A glutamine, able both to give and to accept hydrogen bonds, sits between a valine and a leucine along one strand of the target, an SH3 domain-containing protein from Pseudomonadota. The binder is a nanobody of 117 residues, numbered sequentially rather than by an antibody scheme. All structures and outcomes here are computed predictions, untested by experiment.

Target: MSAIIKSFLAKYKLTNLAAALVWVVLPLTAQADSGHQAQTNKDAIVRSCPNRLCPVVQTLPKGIKFSWVLAKNGFVNIADSTLWVATTDIK

Starting design: EVQLVESGGGLVQPGGSLRLSCVGSGRTSGIFYTGWYRQAPGQEPEFLARIFSLGSTDYADSVKGRFTISRDLAKSTVYLQMDYLKPEDTAVYYCNAFFLTGPGNAWGQGTQVTVSS

That glutamine is the target's Q58. In the starting design, the binder's CDR2 loop hydrogen-bonds to it, while F32 of CDR1 rests against the target's V46, Q58, L60 and L83. CDR3 lies along the target's loop from I78 to S81, and framework residues cover the helix bearing the target's I4, I5 and F8.

The first step is L54F/N105L, and with these edits in place, predicted binding falls. Binder L54 in CDR2 lies against the target's Q58 and bonds to it through the backbone, while N105 in CDR3 touches the target's S7 and bonds to the backbone of its D80. The variant has no reliable pose. Leucine cannot replace an amide's hydrogen bond, but the ring at 54 could equally be responsible.

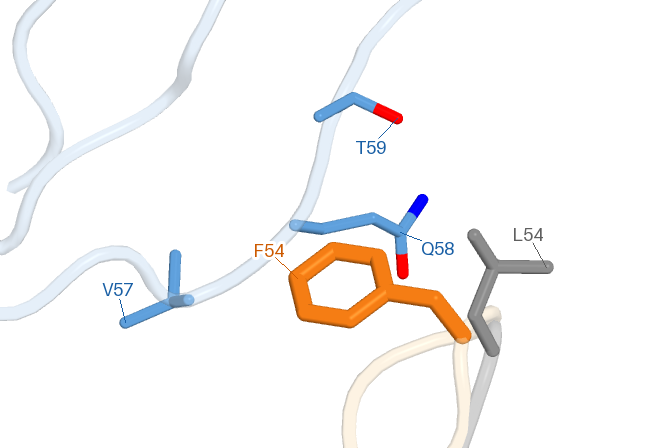
L54F near the target's V57, Q58 and T59, with the old side chain gray, the new one orange and the target's residues blue. The close-ups each come from a single predicted structure, whose polar contacts are dashed; the text counts only contacts that most of the models share.

The second step, L54I, sends predicted binding downward. Again no dependable pose emerges to show what becomes of the contact with the target's Q58. Isoleucine branches closer to the backbone than leucine does, which may disturb the shape of CDR2.

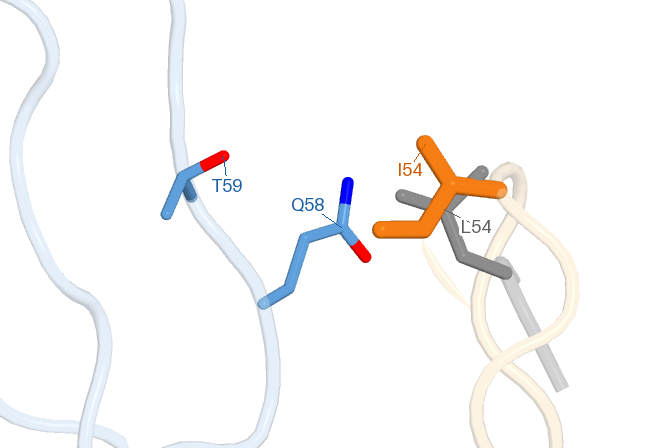
L54I beside the target's Q58 and T59.

With G102L, the modelled interface is likely far better than that of the starting design. The glycine in CDR3 makes no lasting contact, whereas leucine nestles against the target's S67, A79 and D80 and forms a backbone hydrogen bond to S67. Binder L100 and T101 now reach the target's F66, and L100 pairs its backbone with that of S67, although binder S53 loses its backbone bond to Q58. The leucine probably both covers open surface and steadies a flexible loop against the strand. G102L is carried forward.

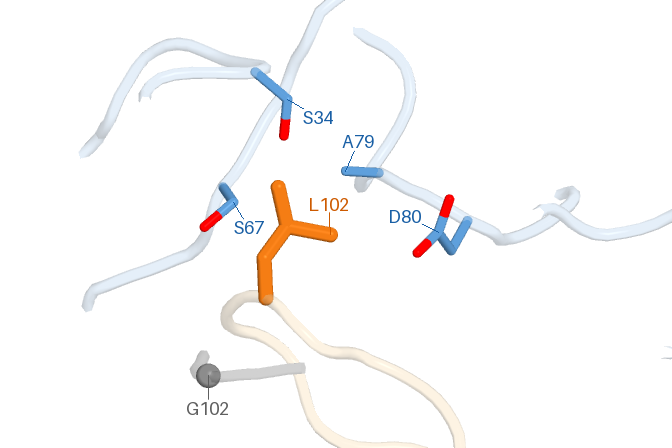
G102L among the target's S34, S67, A79 and D80.

Predicted binding with L54D/T101S worsens sharply relative to the G102L design. Aspartate puts a charge where leucine meets the target's Q58, and serine removes a methyl group from the CDR3 residue that touches the target's F66. The variant cannot be placed with confidence, and the effects of the two edits cannot be separated.

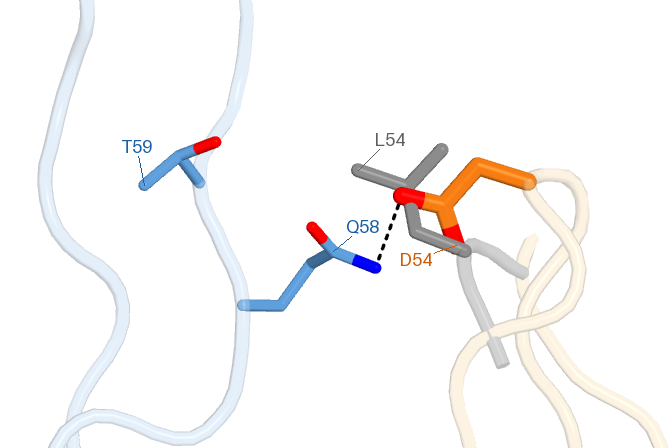
L54D next to the target's Q58 and T59.

S53W/N105T makes predicted binding weaker. In CDR2, tryptophan trades the serine's hydrogen bond to the target's Q58 for broad contact with Q58, L60, P61 and I64. In CDR3, threonine only grazes the target's D80, whose backbone the asparagine holds. The binder shifts, gaining some contacts but losing hydrogen bonds from its R50, L54 and S56. The added surface apparently fails to repay those losses.

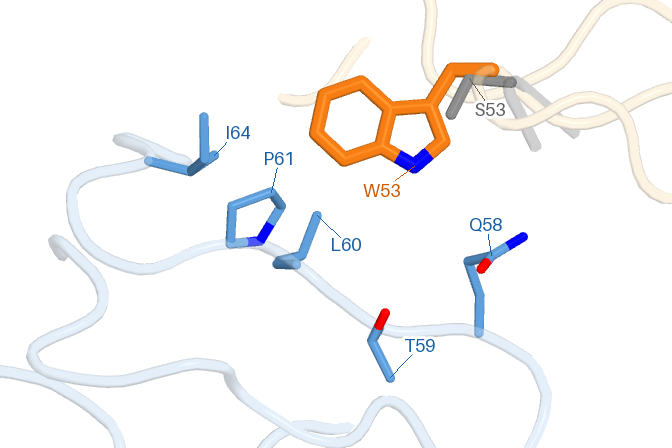
S53W with the target's Q58, T59, L60, P61 and I64.

With S56K/F98L installed, the nanobody is expected to be a superior binder. Lysine in CDR2 keeps the serine's hydrogen bond to the backbone of the target's V57 and lays its long chain across V57 and Q58. In CDR3, leucine touches only the target's S81, where phenylalanine also reaches I78 and D80. Binder F32 moves off the target's L83 and onto I78, perhaps using room the ring has left. Binder R50 gives up its bond to T82 to lie against L83, and binder S53 lets go of Q58. Neither edit can take sole credit, and both are kept.

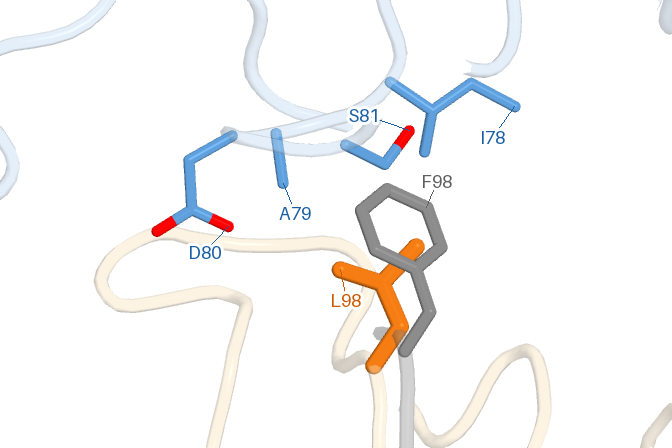
F98L facing the target's I78, A79, D80 and S81.

The next step is L54D alone, and with it in place, predicted binding rises. In the best design so far, the leucine rests on the target's P61. Aspartate instead hydrogen-bonds to the target's Q58, whose amide is a natural partner for a carboxylate. Binder D58 gains contact with the target's V57, although binder K56 loses its bond to that residue's backbone. L54D is retained. Its earlier failure alongside T101S could reflect either that partner edit or the absence of S56K/F98L.

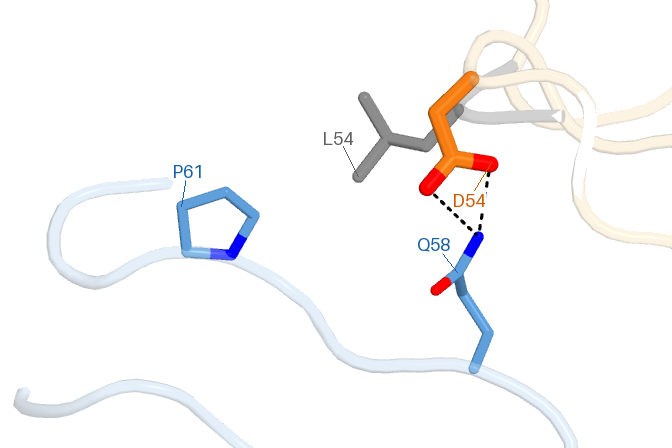
L54D with the target's Q58 and P61.

F52I takes predicted binding steeply downward. The phenylalanine in CDR2 spans the target's V57, Q58 and L83, but isoleucine reaches only Q58. Other contacts disappear too: binder R50 leaves L83, binder D58 leaves V57, and binder F32 leaves I78. A broad, flat ring seems necessary to bridge this hydrophobic patch and support the side chains around it.

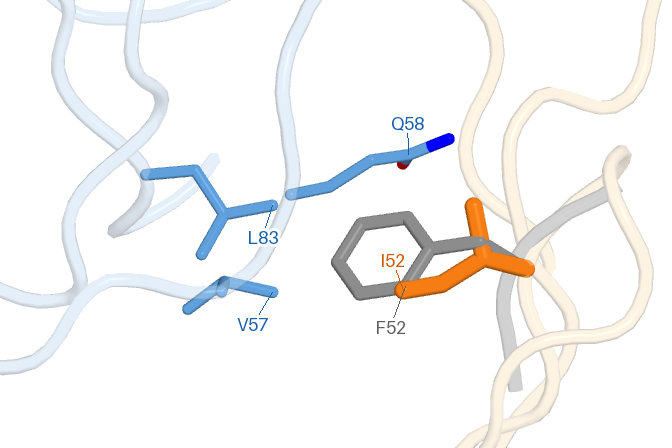
F52I against the target's V57, Q58 and L83.

With L98N, the modelled interface is likely far worse than that of the best design so far. The leucine sits against the target's S81, while the asparagine variant settles into no trustworthy pose. The side chains are similar in size, which suggests that a polar amide is poorly suited to this position.

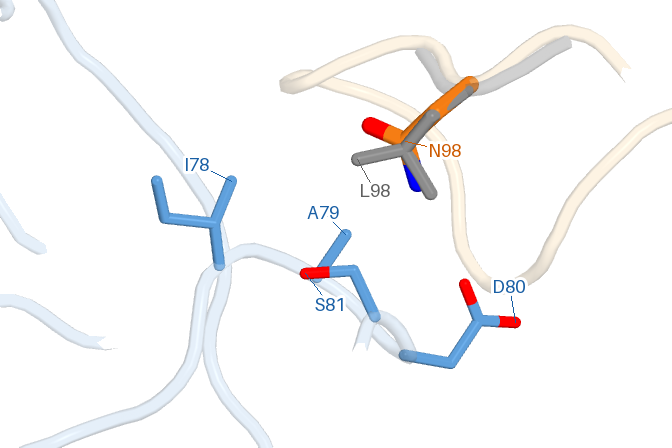
L98N near the target's I78, A79, D80 and S81.

Predicted binding with L98Y worsens greatly. Tyrosine touches more than leucine does, adding the target's I78 and D80 to S81 and bonding to the backbone of A79. However, the pose moves. Binder F32 loses I78, and in the framework Q39 and P45 lose their contacts with the target's S7 and I4, respectively. The ring appears to win local contacts at the expense of the overall fit.

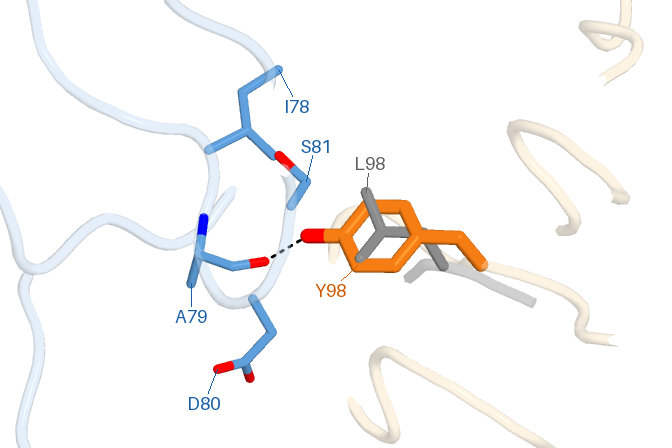
L98Y along the target's loop from I78 to S81.

D54E makes predicted binding little different. The longer glutamate only brushes the target's Q58, to which aspartate hydrogen-bonds. That bond is therefore probably not the whole reason aspartate helps, and the shared negative charge or the removal of leucine may matter as much. The design keeps D54.

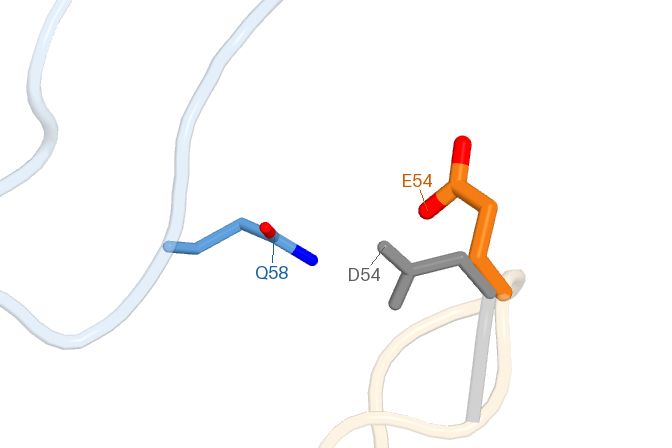
D54E beside the target's Q58.

With L98F/L102R installed, the nanobody is expected to be a far inferior binder. Phenylalanine at 98 spreads from the target's S81 across I78, A79 and D80, and as with tyrosine, binder F32 loses I78. At 102, leucine fits against the target's S67, V69, A79 and D80, whereas arginine scarcely meets S34 and S67 and forms no salt bridge with D80. Framework contacts with the target's I4 also go. Either edit could account for the drop.

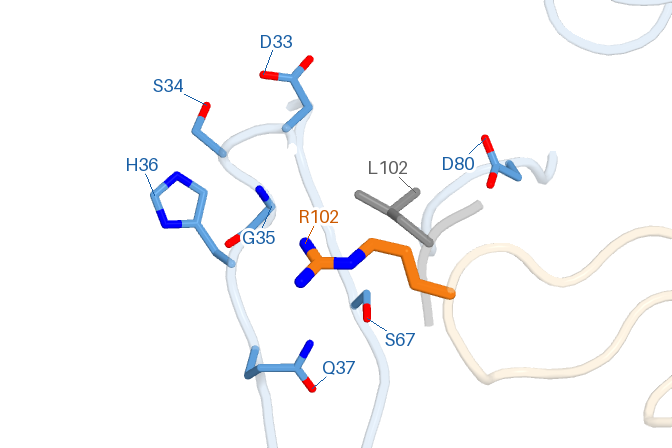
L102R near the target's D33 to Q37, S67 and D80.

With L98R in place, predicted binding falls a long way. Arginine still touches the target's S81, as leucine does, but the binder is displaced: its Y33 leaves the target's L83, and its Q39 leaves I4 and S7. A long, charged side chain seems hard to accommodate here, even with the target's acidic D80 nearby.

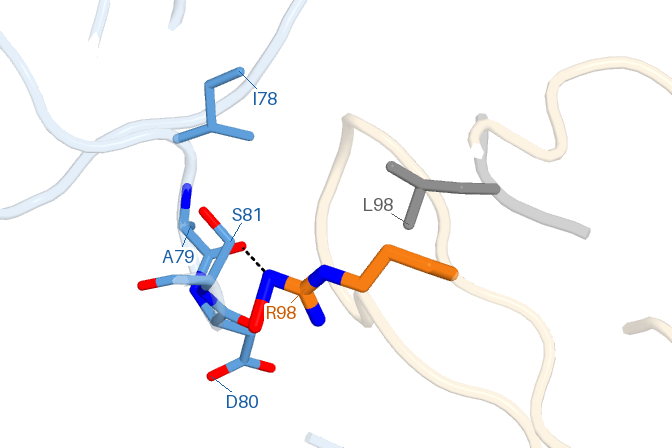
L98R facing the target's I78, A79, D80 and S81.

L100D drives predicted binding far downward. The CDR3 leucine leans on the target's F66 and pairs backbones with its S67, whereas the aspartate variant yields no convincing pose. Aspartate could in principle make the same backbone bond, so the likelier cost is replacing a hydrophobic side chain with a charge beside an aromatic ring.

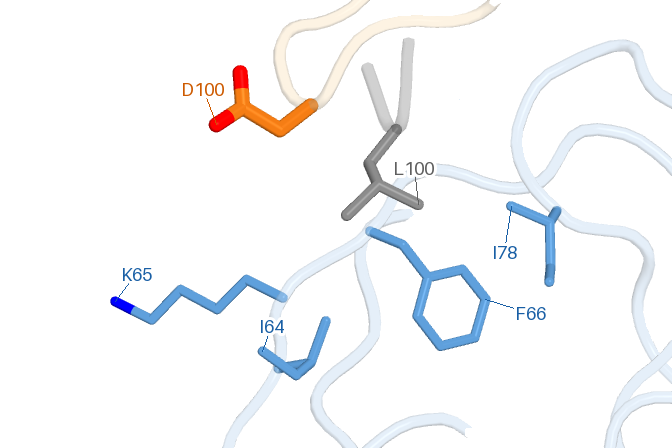
L100D with the target's I64, K65, F66 and I78.

With F32H/L98Q, the modelled interface is likely much worse than that of the best design so far. Binder F32 covers the target's Q58, L60 and I78, and binder L98 meets its S81. Both replacements are more polar, and the position of the variant on the target becomes uncertain. Lost hydrophobic contact is a plausible cause, though the share of each edit is unknown.

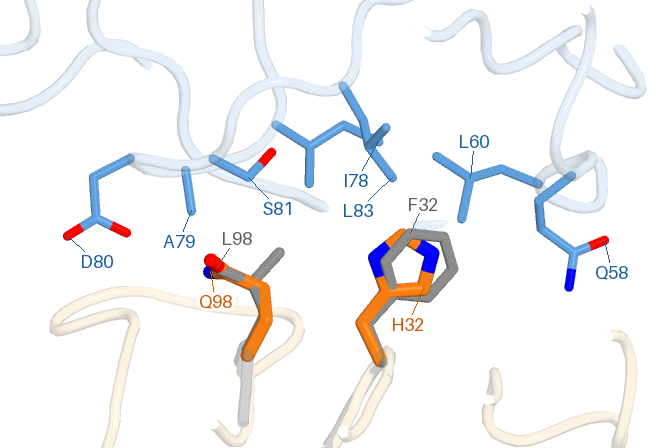
F32H/L98Q among the target's Q58, L60, I78 to S81 and L83.

Predicted binding with T101I worsens severely. This CDR3 threonine has only a glancing contact with the target's S67, and isoleucine has an equally faint one with K65. Yet the pose changes, pulling binder Y37 off the target's F8 and binder Q39 off I4 and S7. The local contacts do not explain so large an effect, and the threonine may instead help to shape the loop.

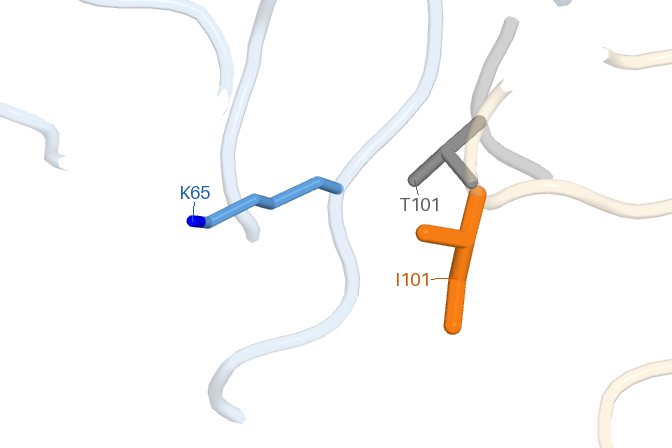
T101I next to the target's K65.

Y33F/L100T makes predicted binding much weaker. Phenylalanine in CDR1 keeps the tyrosine's contact with the target's L83, and threonine keeps the leucine's contact with F66 and its backbone bond to S67. Binder F32 even gains contacts, but in the framework E44 and P45 lose the target's K11, and Q39 loses its bond to S7. The edited positions reveal no clear cause, and neither edit is tested alone.

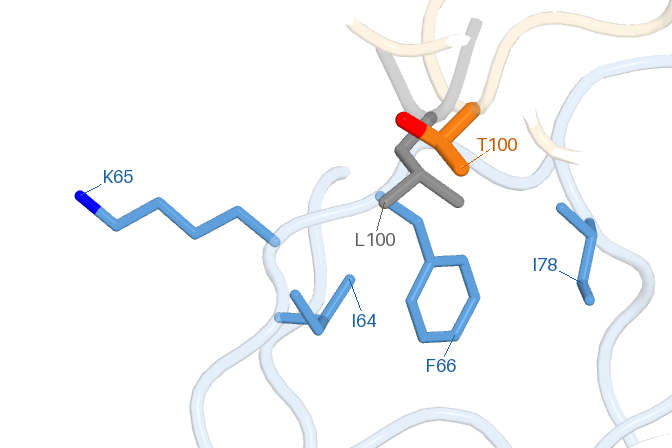
L100T with the target's I64, K65, F66 and I78.

The best design overall carries L54D/S56K/F98L/G102L. It is predicted to bind far better than the starting design, and its interface is modelled with confidence.

Final design: EVQLVESGGGLVQPGGSLRLSCVGSGRTSGIFYTGWYRQAPGQEPEFLARIFSDGKTDYADSVKGRFTISRDLAKSTVYLQMDYLKPEDTAVYYCNALFLTLPGNAWGQGTQVTVSS

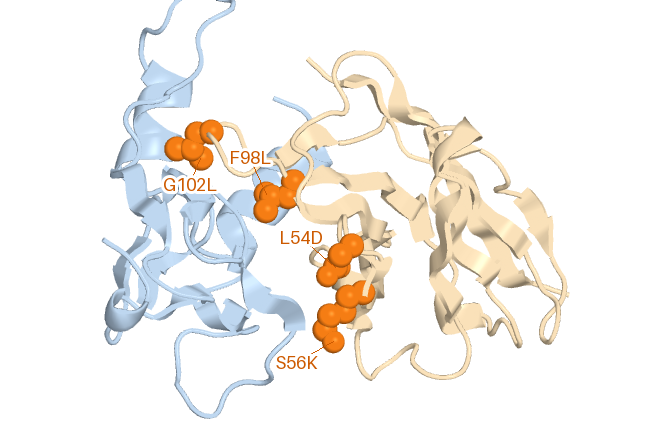
The whole final complex, with the target pale blue, the binder pale orange and the side chains that differ from the start as orange spheres.

The predictions favor a binder that holds several parts of this target together. In CDR3, they favor leucine at 102 against the target's S67, V69, A79 and D80, and leucine at 100 beside its F66, with backbone pairing to S67. Threonine is best left at 101, and N105 supplies hydrogen bonds to the target's D80. Binder position 98 prefers a moderate, nonpolar side chain such as leucine, since every aromatic, polar or charged replacement for it, alone or paired, is predicted to bind far worse.

Around the target's V57, Q58, L60 and L83, the favored arrangement has phenylalanine at binder positions 52 and 32, with F32 also reaching I78. An acidic residue suits 54 in the final context, and lysine at 56, adopted together with leucine at 98, lies along the strand. The framework's Y37, Q39, P45 and W107 cover the target's helix from I4 to K11. The predictions argue against shrinking the ring at 52, placing a charge at 100, or adding bulk that gains local contacts while moving the framework off that helix.